The target is a putative esterase from the Terrabacteria group.

Target sequence: MLIGMKLDPTQLERETLMKTLGIEILEASPQKVVAAMEVTPRLHQPFGYLHGGASVALAETVASIGAYLGAPEGYTSFGMEINANHLRPVQAGRVVATGVPLHSGRTTAVWNIEIRDEAGRLVCVSRCTLAITPLR

Starting binder sequence: SAEAALEAEKERVAYRAQKLFVILYFATPKSMKKAKQEAVEAFLKVLKDLRDNPEKTPQQILKEMQDALKKAAKDNGFKLEENMEALINQ

Computed backbone of the complex, before any changes:
């Protein structure tokens, strides 16, 4: 029976963190994922700069999609750990995350994600470890 | 058994169809609502056919989805990048 293992496409328009943050996927493959979000006041920390947690959520989204796409049939991915260094403040404009795999193992994947502003300057660098787990 | 092998192949096709759907749904621009809806319908049709249509093999069902997604992209003026077309044709 296929129930319980499949994405319900009728639920994709519901409120999710990706939708709340305005994360848009621009490219997706097992070897590269690119996503973007617009830095609006909703994403600011109290002093008016992009919240570091929003950058981490963007990075984790990129890594999770990439690891899922690279997983064998019958497997999915779950984030285990993510770290980030926030290198440049941003108040407005669009930020773009680019993720590539560093390791694609049988039970783990590690992705590197770089987030850049409209001028191409590095805003955040992140590494995410994902568990590659059988679907149940 | 032949029945167990068929069920395994149905599951394999369902997983592949889901991956294809995820890629194309999220890569399709938000402004192209008709194309996104067509992707939803193509995936739902795969799930229904795998459950209810003994006249089609799982591979035939997957190919129909692949063709429908290519047609939807063409009809809505959305060009598929080469790497995405390769993923569709797996």
């Amino acid at each position: 029976m296929l129930i319980g293992m499949k994405l319900d496409p009728t639920q994709l328009e519901r409120e999710t963190l990706m939708k709340t943050l305005g994360i848009e996927i621009l490219e997706a493959s097992p070897q590269k994922v690119v996503a973007a979000m617009e830095v609006t006041p909703r994403l600011h920390q109290p002093f008016g700069y992009l919240h570091g947690g929003a950058s981490v959520a963007l990075a984790e989204t990129v890594a999770s999609i990439g690891a899922y796409l690279g997983a064998p049939e019958g497997y999915t991915s779950f984030g285990m750990e993510i770290n980030a260094n926030h290198l440049r403040p941003v108040q407005a404009g669009r930020v773009v995350a680019t993720g590539v795999p560093l390791h694609s193992g049988r039970t783990t994947a590690v992705w590197n994600i770089e987030i850049r502003d409209e001028a191409g300057r590095l805003v955040c660098v992140s590494r995410c470890t994902l568990a590659i787990t059988p679907l149940r | 058994s032949a029945e167990a092998a068929l069920e395994a192949e149905k599951e394999r096709v369902a997983y592949r169809a889901q991956k294809l759907f995820v890629i194309l749904y999220f890569a399709t621009p938000k402004s192209m609502k008709k194309a996104k809806q067509e992707a939803v319908e193509a995936f739902l049709k795969v799930l229904k056919d795998l459950r209810d249509n003994p006249e089609k093999t799982p591979q035939q069902i997957l190919k129909e989805m692949q063709d429908a997604l290519k047609k939807a992209a063409k009809d809505n003026g959305f060009k598929l990048e080469e790497n995405m077309e390769a993923l569709i044709n797996q």

All structures and binding outcomes here are computed predictions, not measurements.

## Variant 1: A14→W

A14, on the binder's first helix, makes no steady contact with the target. With A14→W present, the binder's hold is predicted to stay about the same. The tryptophan reaches target L2 and K6, but touching these loop residues apparently adds little. The starting design remains the parent, the best design so far and the one on which the next variant is built.

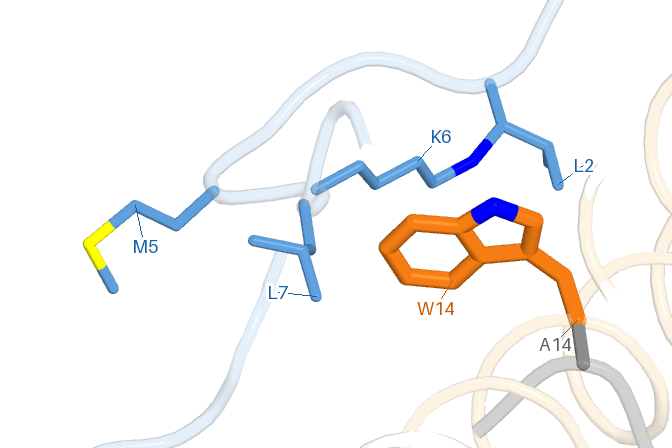
A14→W beside target L2, M5, K6 and L7, with the old side chain gray, the new one orange and target residues blue. Dashes in these pictures mark polar contacts in a single prediction; the text goes by what most predictions agree on, which may be fewer bonds.

## Variant 2: A14→F

The same alanine, with no steady partner, now becomes phenylalanine. The resulting complex is likely no tighter or looser than the parent's. F14 rests against target K6, while binder R12 stops packing against target E73. Neither aromatic ring helps, which suggests that position 14 is peripheral, and alanine stays.

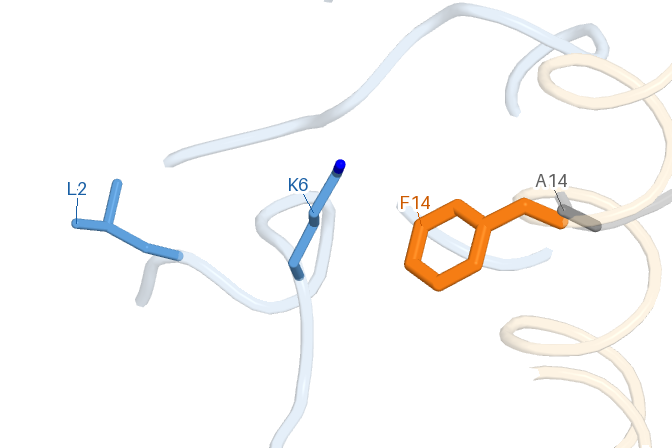
A14→F with target L2 and K6.

## Variant 3: R16→K

Binder R16, in helix 1, forms a salt bridge with target E73. The computed verdict on R16→K is neutral. Lysine keeps the positive charge but only grazes E73, which gains a contact with binder Y15. This particular salt bridge seems to matter little, and the parent is unchanged.

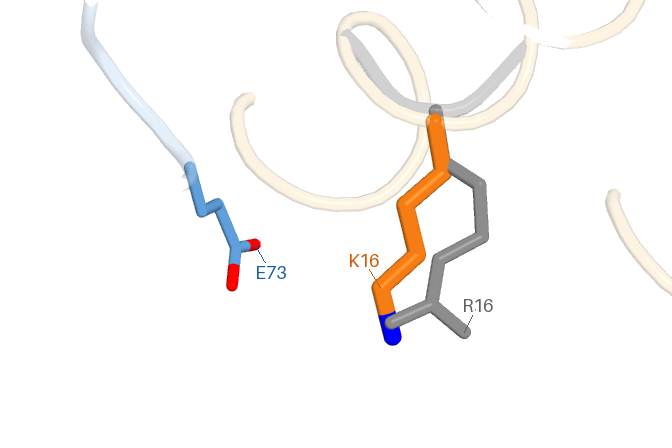
R16→K with target E73.

## Variant 4: F26→L and F43→Y

Binder F26, in helix 1, lies against target L12, M18 and I25, while F43, in helix 2, touches target P9. For the variant with F26→L and F43→Y, predicted affinity improves, and it becomes the parent.

The smaller leucine keeps only M18, and the tyrosine stays on P9. Elsewhere, binder L87 gains target L69, and binder R12 loses its salt bridge to target E73. Less bulk at position 26 may let the binder settle differently, but this variant cannot separate the two mutations.

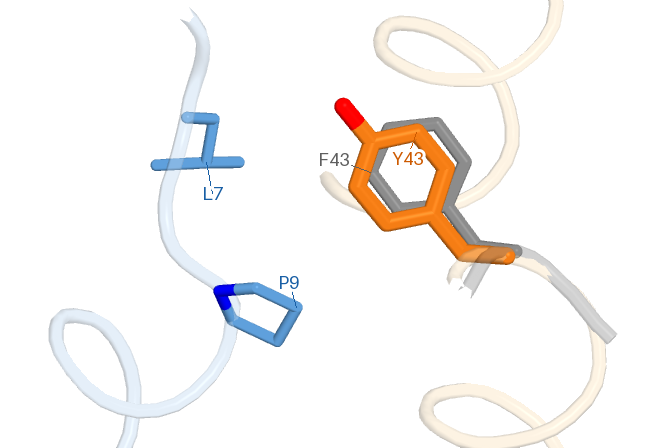
F43→Y with target L7 and P9.

## Variant 5: L87→F

L87, in the binder's fourth helix, touches target L69. Provided L87→F is present, the binder's hold is expected to tighten greatly. The phenylalanine spans target P30 and L69. Binder I23 also gains target A28, and binder E81 meets target E27, although binder N83 loses its hydrogen bond to that glutamate.

A broad, flat ring probably covers the nonpolar surface between the proline and leucine better than a branched side chain can. F87 is carried forward.

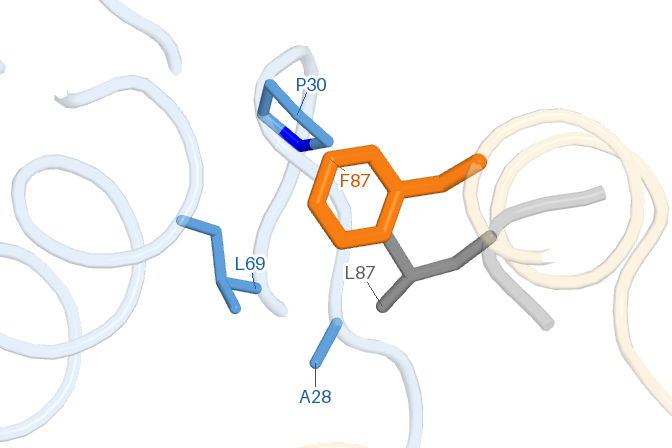
L87→F with target A28, P30 and L69.

## Variant 6: Y15→F, K19→R and Y43→F

In helix 1, binder Y15 contacts target M5, E73, G74 and L135. Binder K19 lies along target Y68 and L69, hydrogen-bonds to the backbone of Y68 and A71, and pairs with E73. Binder Y43 touches target P9 and hydrogen-bonds to the backbone of L7. The complex bearing Y15→F, K19→R and Y43→F is likely far looser than the parent's, and the set is dropped.

F15 loses M5, F43 has no hydroxyl to bond with, and R19 adds a backbone bond but loses the salt bridge. Binder F87 also leaves target P30. Several small disruptions may add up, and no single mutation can be blamed.

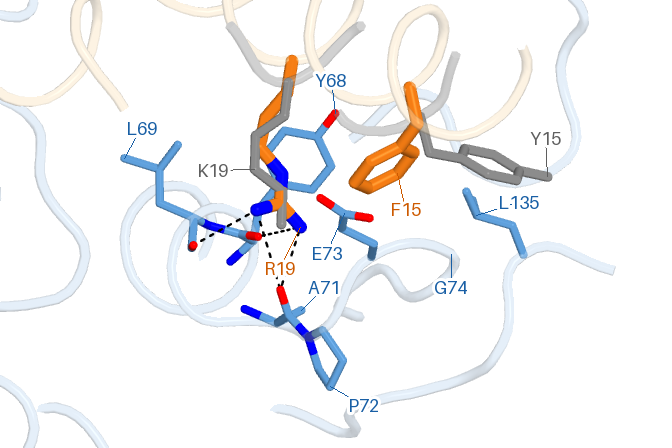
K19→R and Y15→F with target Y68, L69, A71, E73, G74 and L135.

## Variant 7: E11→V

Binder E11, in helix 1, only brushes target M5. The predicted verdict on E11→V is neutral. Valine packs against M5 and binder Q18 bonds to that residue's backbone, while binder Y43 shifts its packing from target P9 to L7. As at position 14, extra contact near the target's N-terminus seems to bring little. The parent keeps E11.

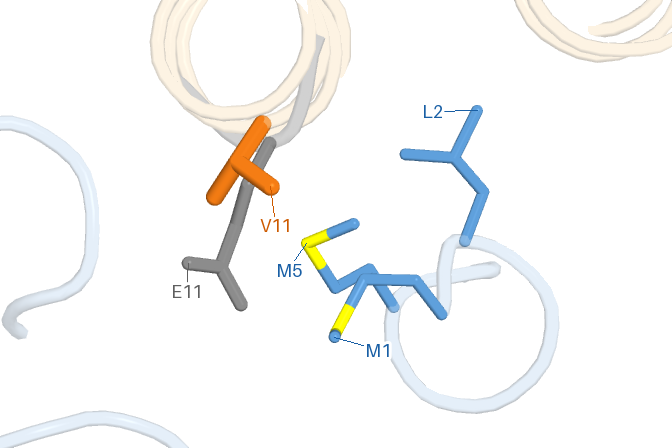
E11→V with target M1, L2 and M5.

## Variant 8: Y15→K

The ring of binder Y15 covers target M5, E73, G74 and L135. For the Y15→K variant, modelled affinity declines. Lysine retains only G74 and forms no salt bridge with the nearby E73. This patch appears to reward the breadth of an aromatic ring more than a complementary charge, so the mutation is set aside.

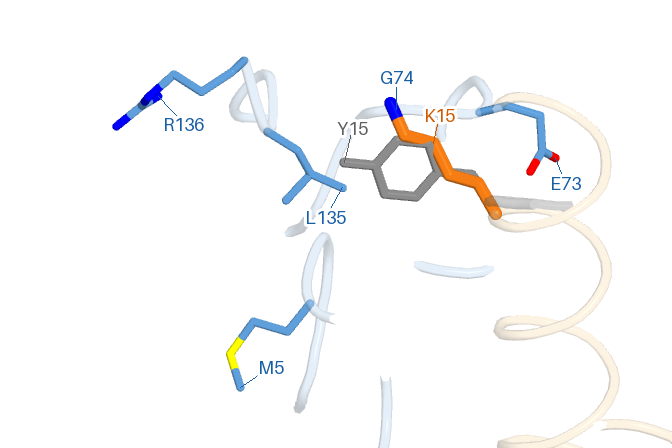
Y15→K with target M5, E73, G74 and L135.

## Variant 9: Y15→W, F21→L and L44→W

Binder Y15 sits on that same patch, F21 in helix 1 touches target L7, P9 and L12, and L44 in helix 2 touches target P9. With Y15→W, F21→L and L44→W together, the binder's hold is predicted to tighten, and all three pass into the parent.

W15 contacts target E73, G74 and L135, L21 keeps P9 and L12, and W44 stays on P9. No new partners appear, so the contacts alone do not explain the gain. The tryptophans may cover existing partners more fully, but each mutation's share is unknown.

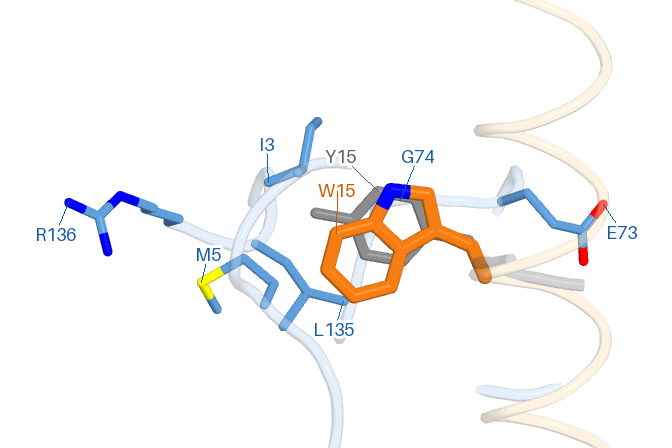
Y15→W with target M5, E73, G74 and L135.

## Variant 10: E81→A

E81, in a binder loop, lies against target E27, bringing two negative charges close together. The complex bearing E81→A is likely about as tight as the parent's. Alanine still touches E27 and removes the like charge, yet that relief is apparently not enough on its own. The parent stays as it is.

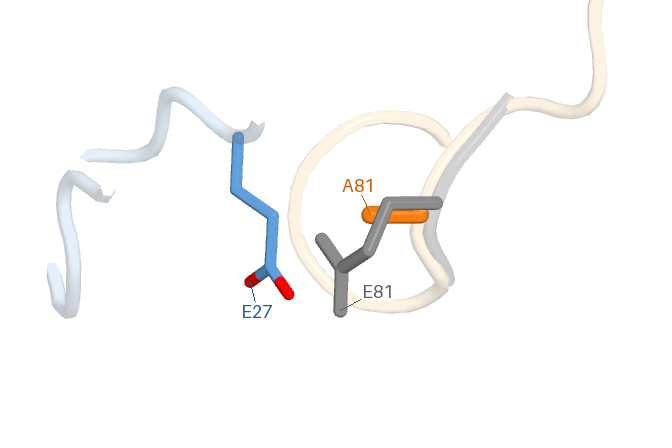
E81→A with target E27.

## Variant 11: I23→A

Binder I23, in helix 1, presses against target A28 and L69. The computed verdict on I23→A is a gain, and this variant becomes the parent.

Alanine keeps only L69, but binder L26 now reaches target I25 and I65, and binder Q18 hydrogen-bonds to target Y68. Binder R16 and K19 lose their salt bridges to target E73. The isoleucine may have been propping the helix away from the surface: a side chain can make contacts of its own while denying better ones to its neighbours.

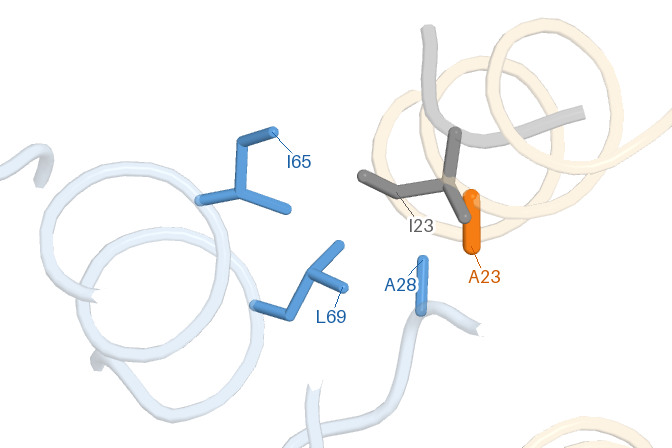
I23→A with target A28, I65 and L69.

## Variant 12: K19→R, A27→G and L47→A

Binder K19 lies along target Y68 and L69 and bonds to the backbone of A71. Binder A27, in helix 1, touches target E27, and L47, in helix 2, grazes target K6. For the variant combining K19→R, A27→G and L47→A, predicted affinity declines, and none is kept.

R19 bonds to the backbone of target Y68, A71, P72 and Y75, while G27 and A47 make only glancing contact. Glycine may destabilize the helix, or the arginine's bonds may not repay the cost of shedding water. The cause is unresolved, but added hydrogen bonds clearly do not guarantee a better prediction.

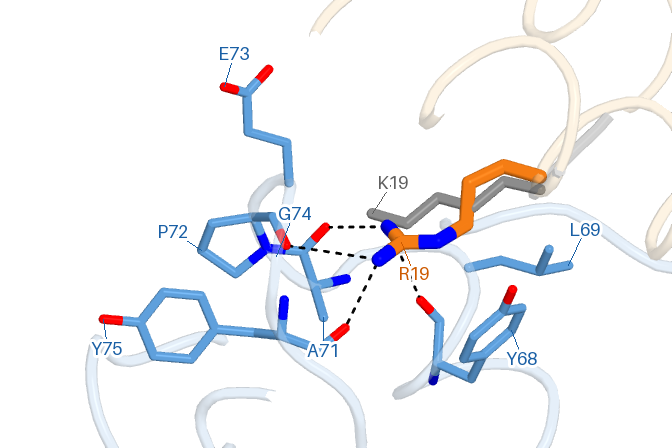
K19→R with target Y68, L69, A71, P72 and Y75.

## Variant 13: A27→E

The methyl group of binder A27 rests on target E27. With A27→E in place, the binder's hold is expected to loosen. The new glutamate still touches target E27 and bonds to the backbone of target A28, while binder M84 shifts from the first of these to the second. Added bulk and neighbouring negative charges could both contribute. Alanine stays.

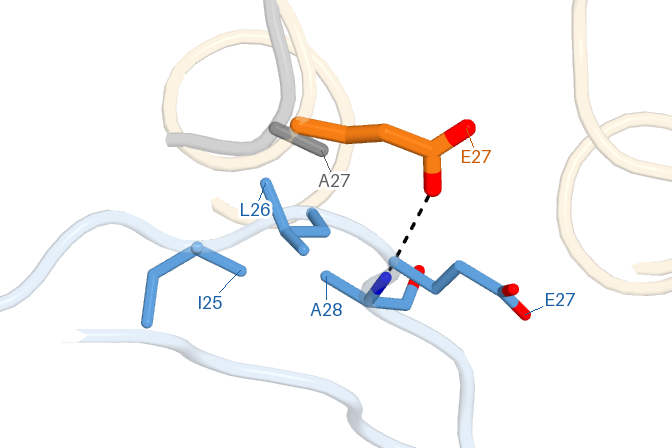
A27→E with target I25, L26, E27 and A28.

## Variant 14: A23→G, L26→S and F87→L

Binder A23 touches target L69, binder L26 touches target I25 and I65, and binder F87 spans target P30 and L69. The complex bearing A23→G, L26→S and F87→L is likely much looser than the parent's, so the parent stands.

Glycine scarcely reaches the target, serine loses I65, and leucine trades P30 for target S29. All three remove nonpolar surface, probably hollowing out the interface. Variant 5 suggests that losing F87 accounts for at least part of the decline.

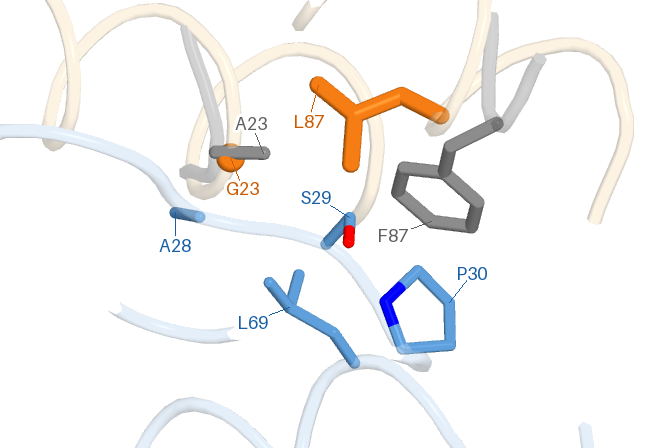
F87→L and A23→G with target A28, S29, P30 and L69.

## Variant 15: A27→K

Binder A27, which touches target E27, now receives a positive charge. The predicted verdict on A27→K is a loss. Lysine bonds to the backbone of target L26, but gives up the packing on E27 and forms no salt bridge with it. Since both charges fare worse than alanine, size looks like the common problem. The mutation is not kept.

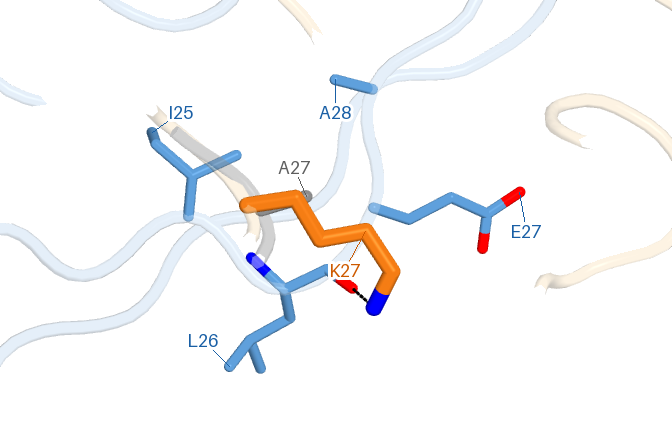
A27→K with target I25, L26, E27 and A28.

## Variant 16: E81→T

Binder E81 still sits against the like charge of target E27. For the E81→T variant, computed affinity improves, making it the parent. Threonine both packs against E27 and hydrogen-bonds to it, and binder K19 regains its salt bridge with target E73.

Alanine also removed the charge here, without benefit. The difference is plausibly the threonine hydroxyl, which offers the carboxylate a hydrogen-bond donor.

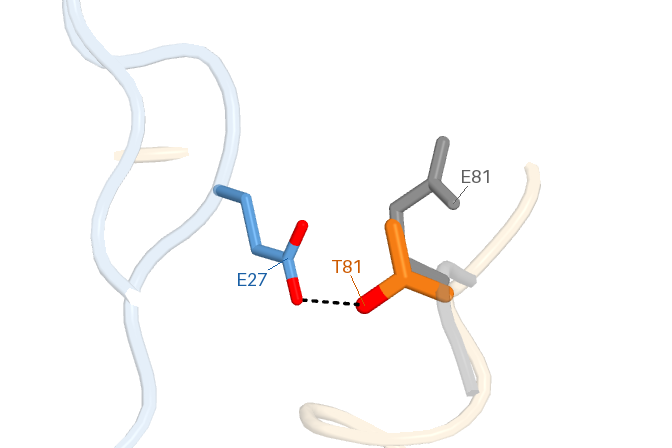
E81→T with target E27.

## Variant 17: Y43→F

Binder Y43 lies on target L7 and P9 and bonds to the L7 backbone. With Y43→F, the binder's hold is predicted to stay much the same. Phenylalanine keeps only P9, so the hydrogen bond seems dispensable. This hints that the other mutations drove variants 4 and 6, though those had different parents. Y43 is retained.

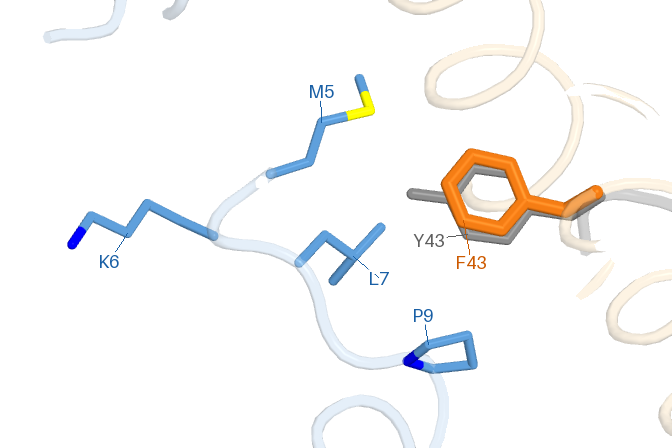
Y43→F with target L7 and P9.

## Variant 18: A27→F

Binder A27, resting on target E27, is exchanged for a large uncharged ring. The complex bearing A27→F is likely looser than the parent's. Phenylalanine contacts target L26 and E27, but the hydrogen bonds from binder Q18 to target Y68 and from binder T81 to target E27 disappear. Binder L26 also loses target I25. The ring probably wedges the surfaces apart, again pointing to limited room, and alanine stays.

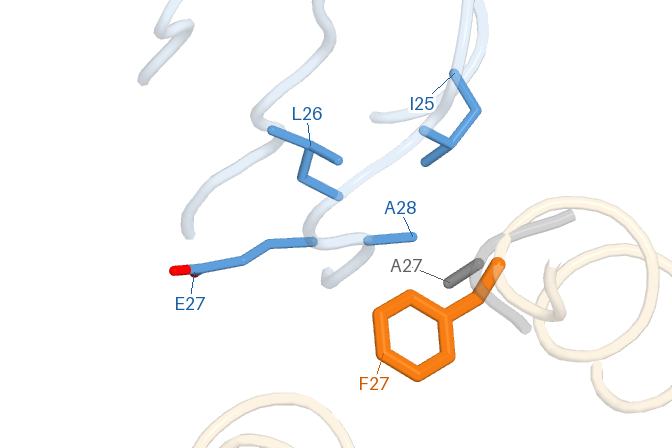
A27→F with target I25, L26, E27 and A28.

## Variant 19: F87→V

Binder F87 bridges target P30 and L69. The modelled verdict on F87→V is a loss. Valine touches target S29 and P30 but no longer reaches L69. It is presumably too short to cover the whole patch, and the parent keeps phenylalanine.

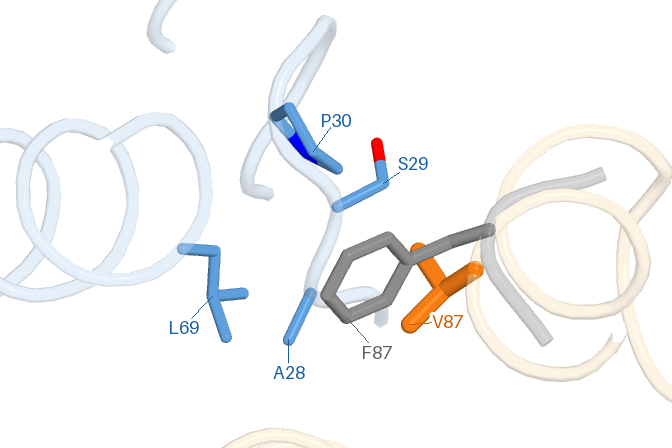
F87→V with target S29, P30 and L69.

## What the predictions favor

The best design overall is variant 16, predicted to bind far better than the start. It carries Y15→W, F21→L, I23→A, F26→L, F43→Y, L44→W, E81→T and L87→F.

Final binder sequence: SAEAALEAEKERVAWRAQKLLVALYLATPKSMKKAKQEAVEAYWKVLKDLRDNPEKTPQQILKEMQDALKKAAKDNGFKLTENMEAFINQ

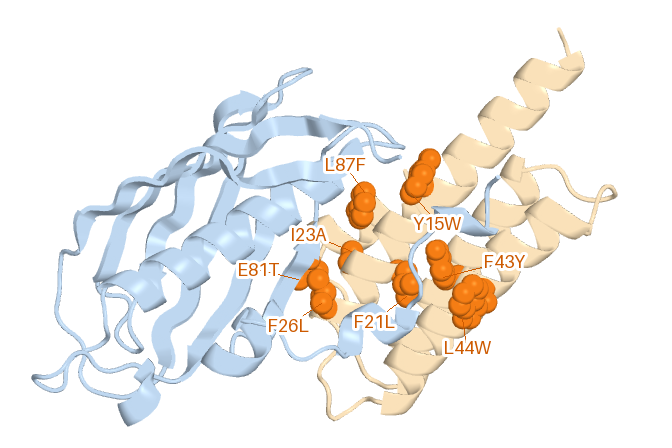
The whole final complex, with the target pale blue, the binder pale orange and side chains that differ from the start as orange spheres.

The predictions favor a closely seated first helix supported by aromatic side chains. Phenylalanine at binder position 87, across target P30 and L69, gives the clearest benefit, outperforming leucine and valine. Position 15 suits tyrosine or tryptophan over target G74 and L135. Nonpolar or aromatic residues at binder positions 21, 43 and 44 surround target P9, and leucine at 26 meets target I25 and I65, although their individual contributions are less certain.

Among polar contacts, the predictions favor a small, neutral hydrogen-bond donor at binder position 81, facing target E27. Binder K19, along target Y68 and L69, is reasonable to keep, since arginine appears there only in combinations that fare worse.

Where helix 1 runs close to the target, at positions 23 and 27, alanine is favored. Added nonpolar contact from positions 11 and 14 brings no predicted benefit. The changes to avoid are a larger side chain at 27 whatever its charge, lysine at 15, a smaller aliphatic residue at 87, and stripping nonpolar surface from 23, 26 and 87 together.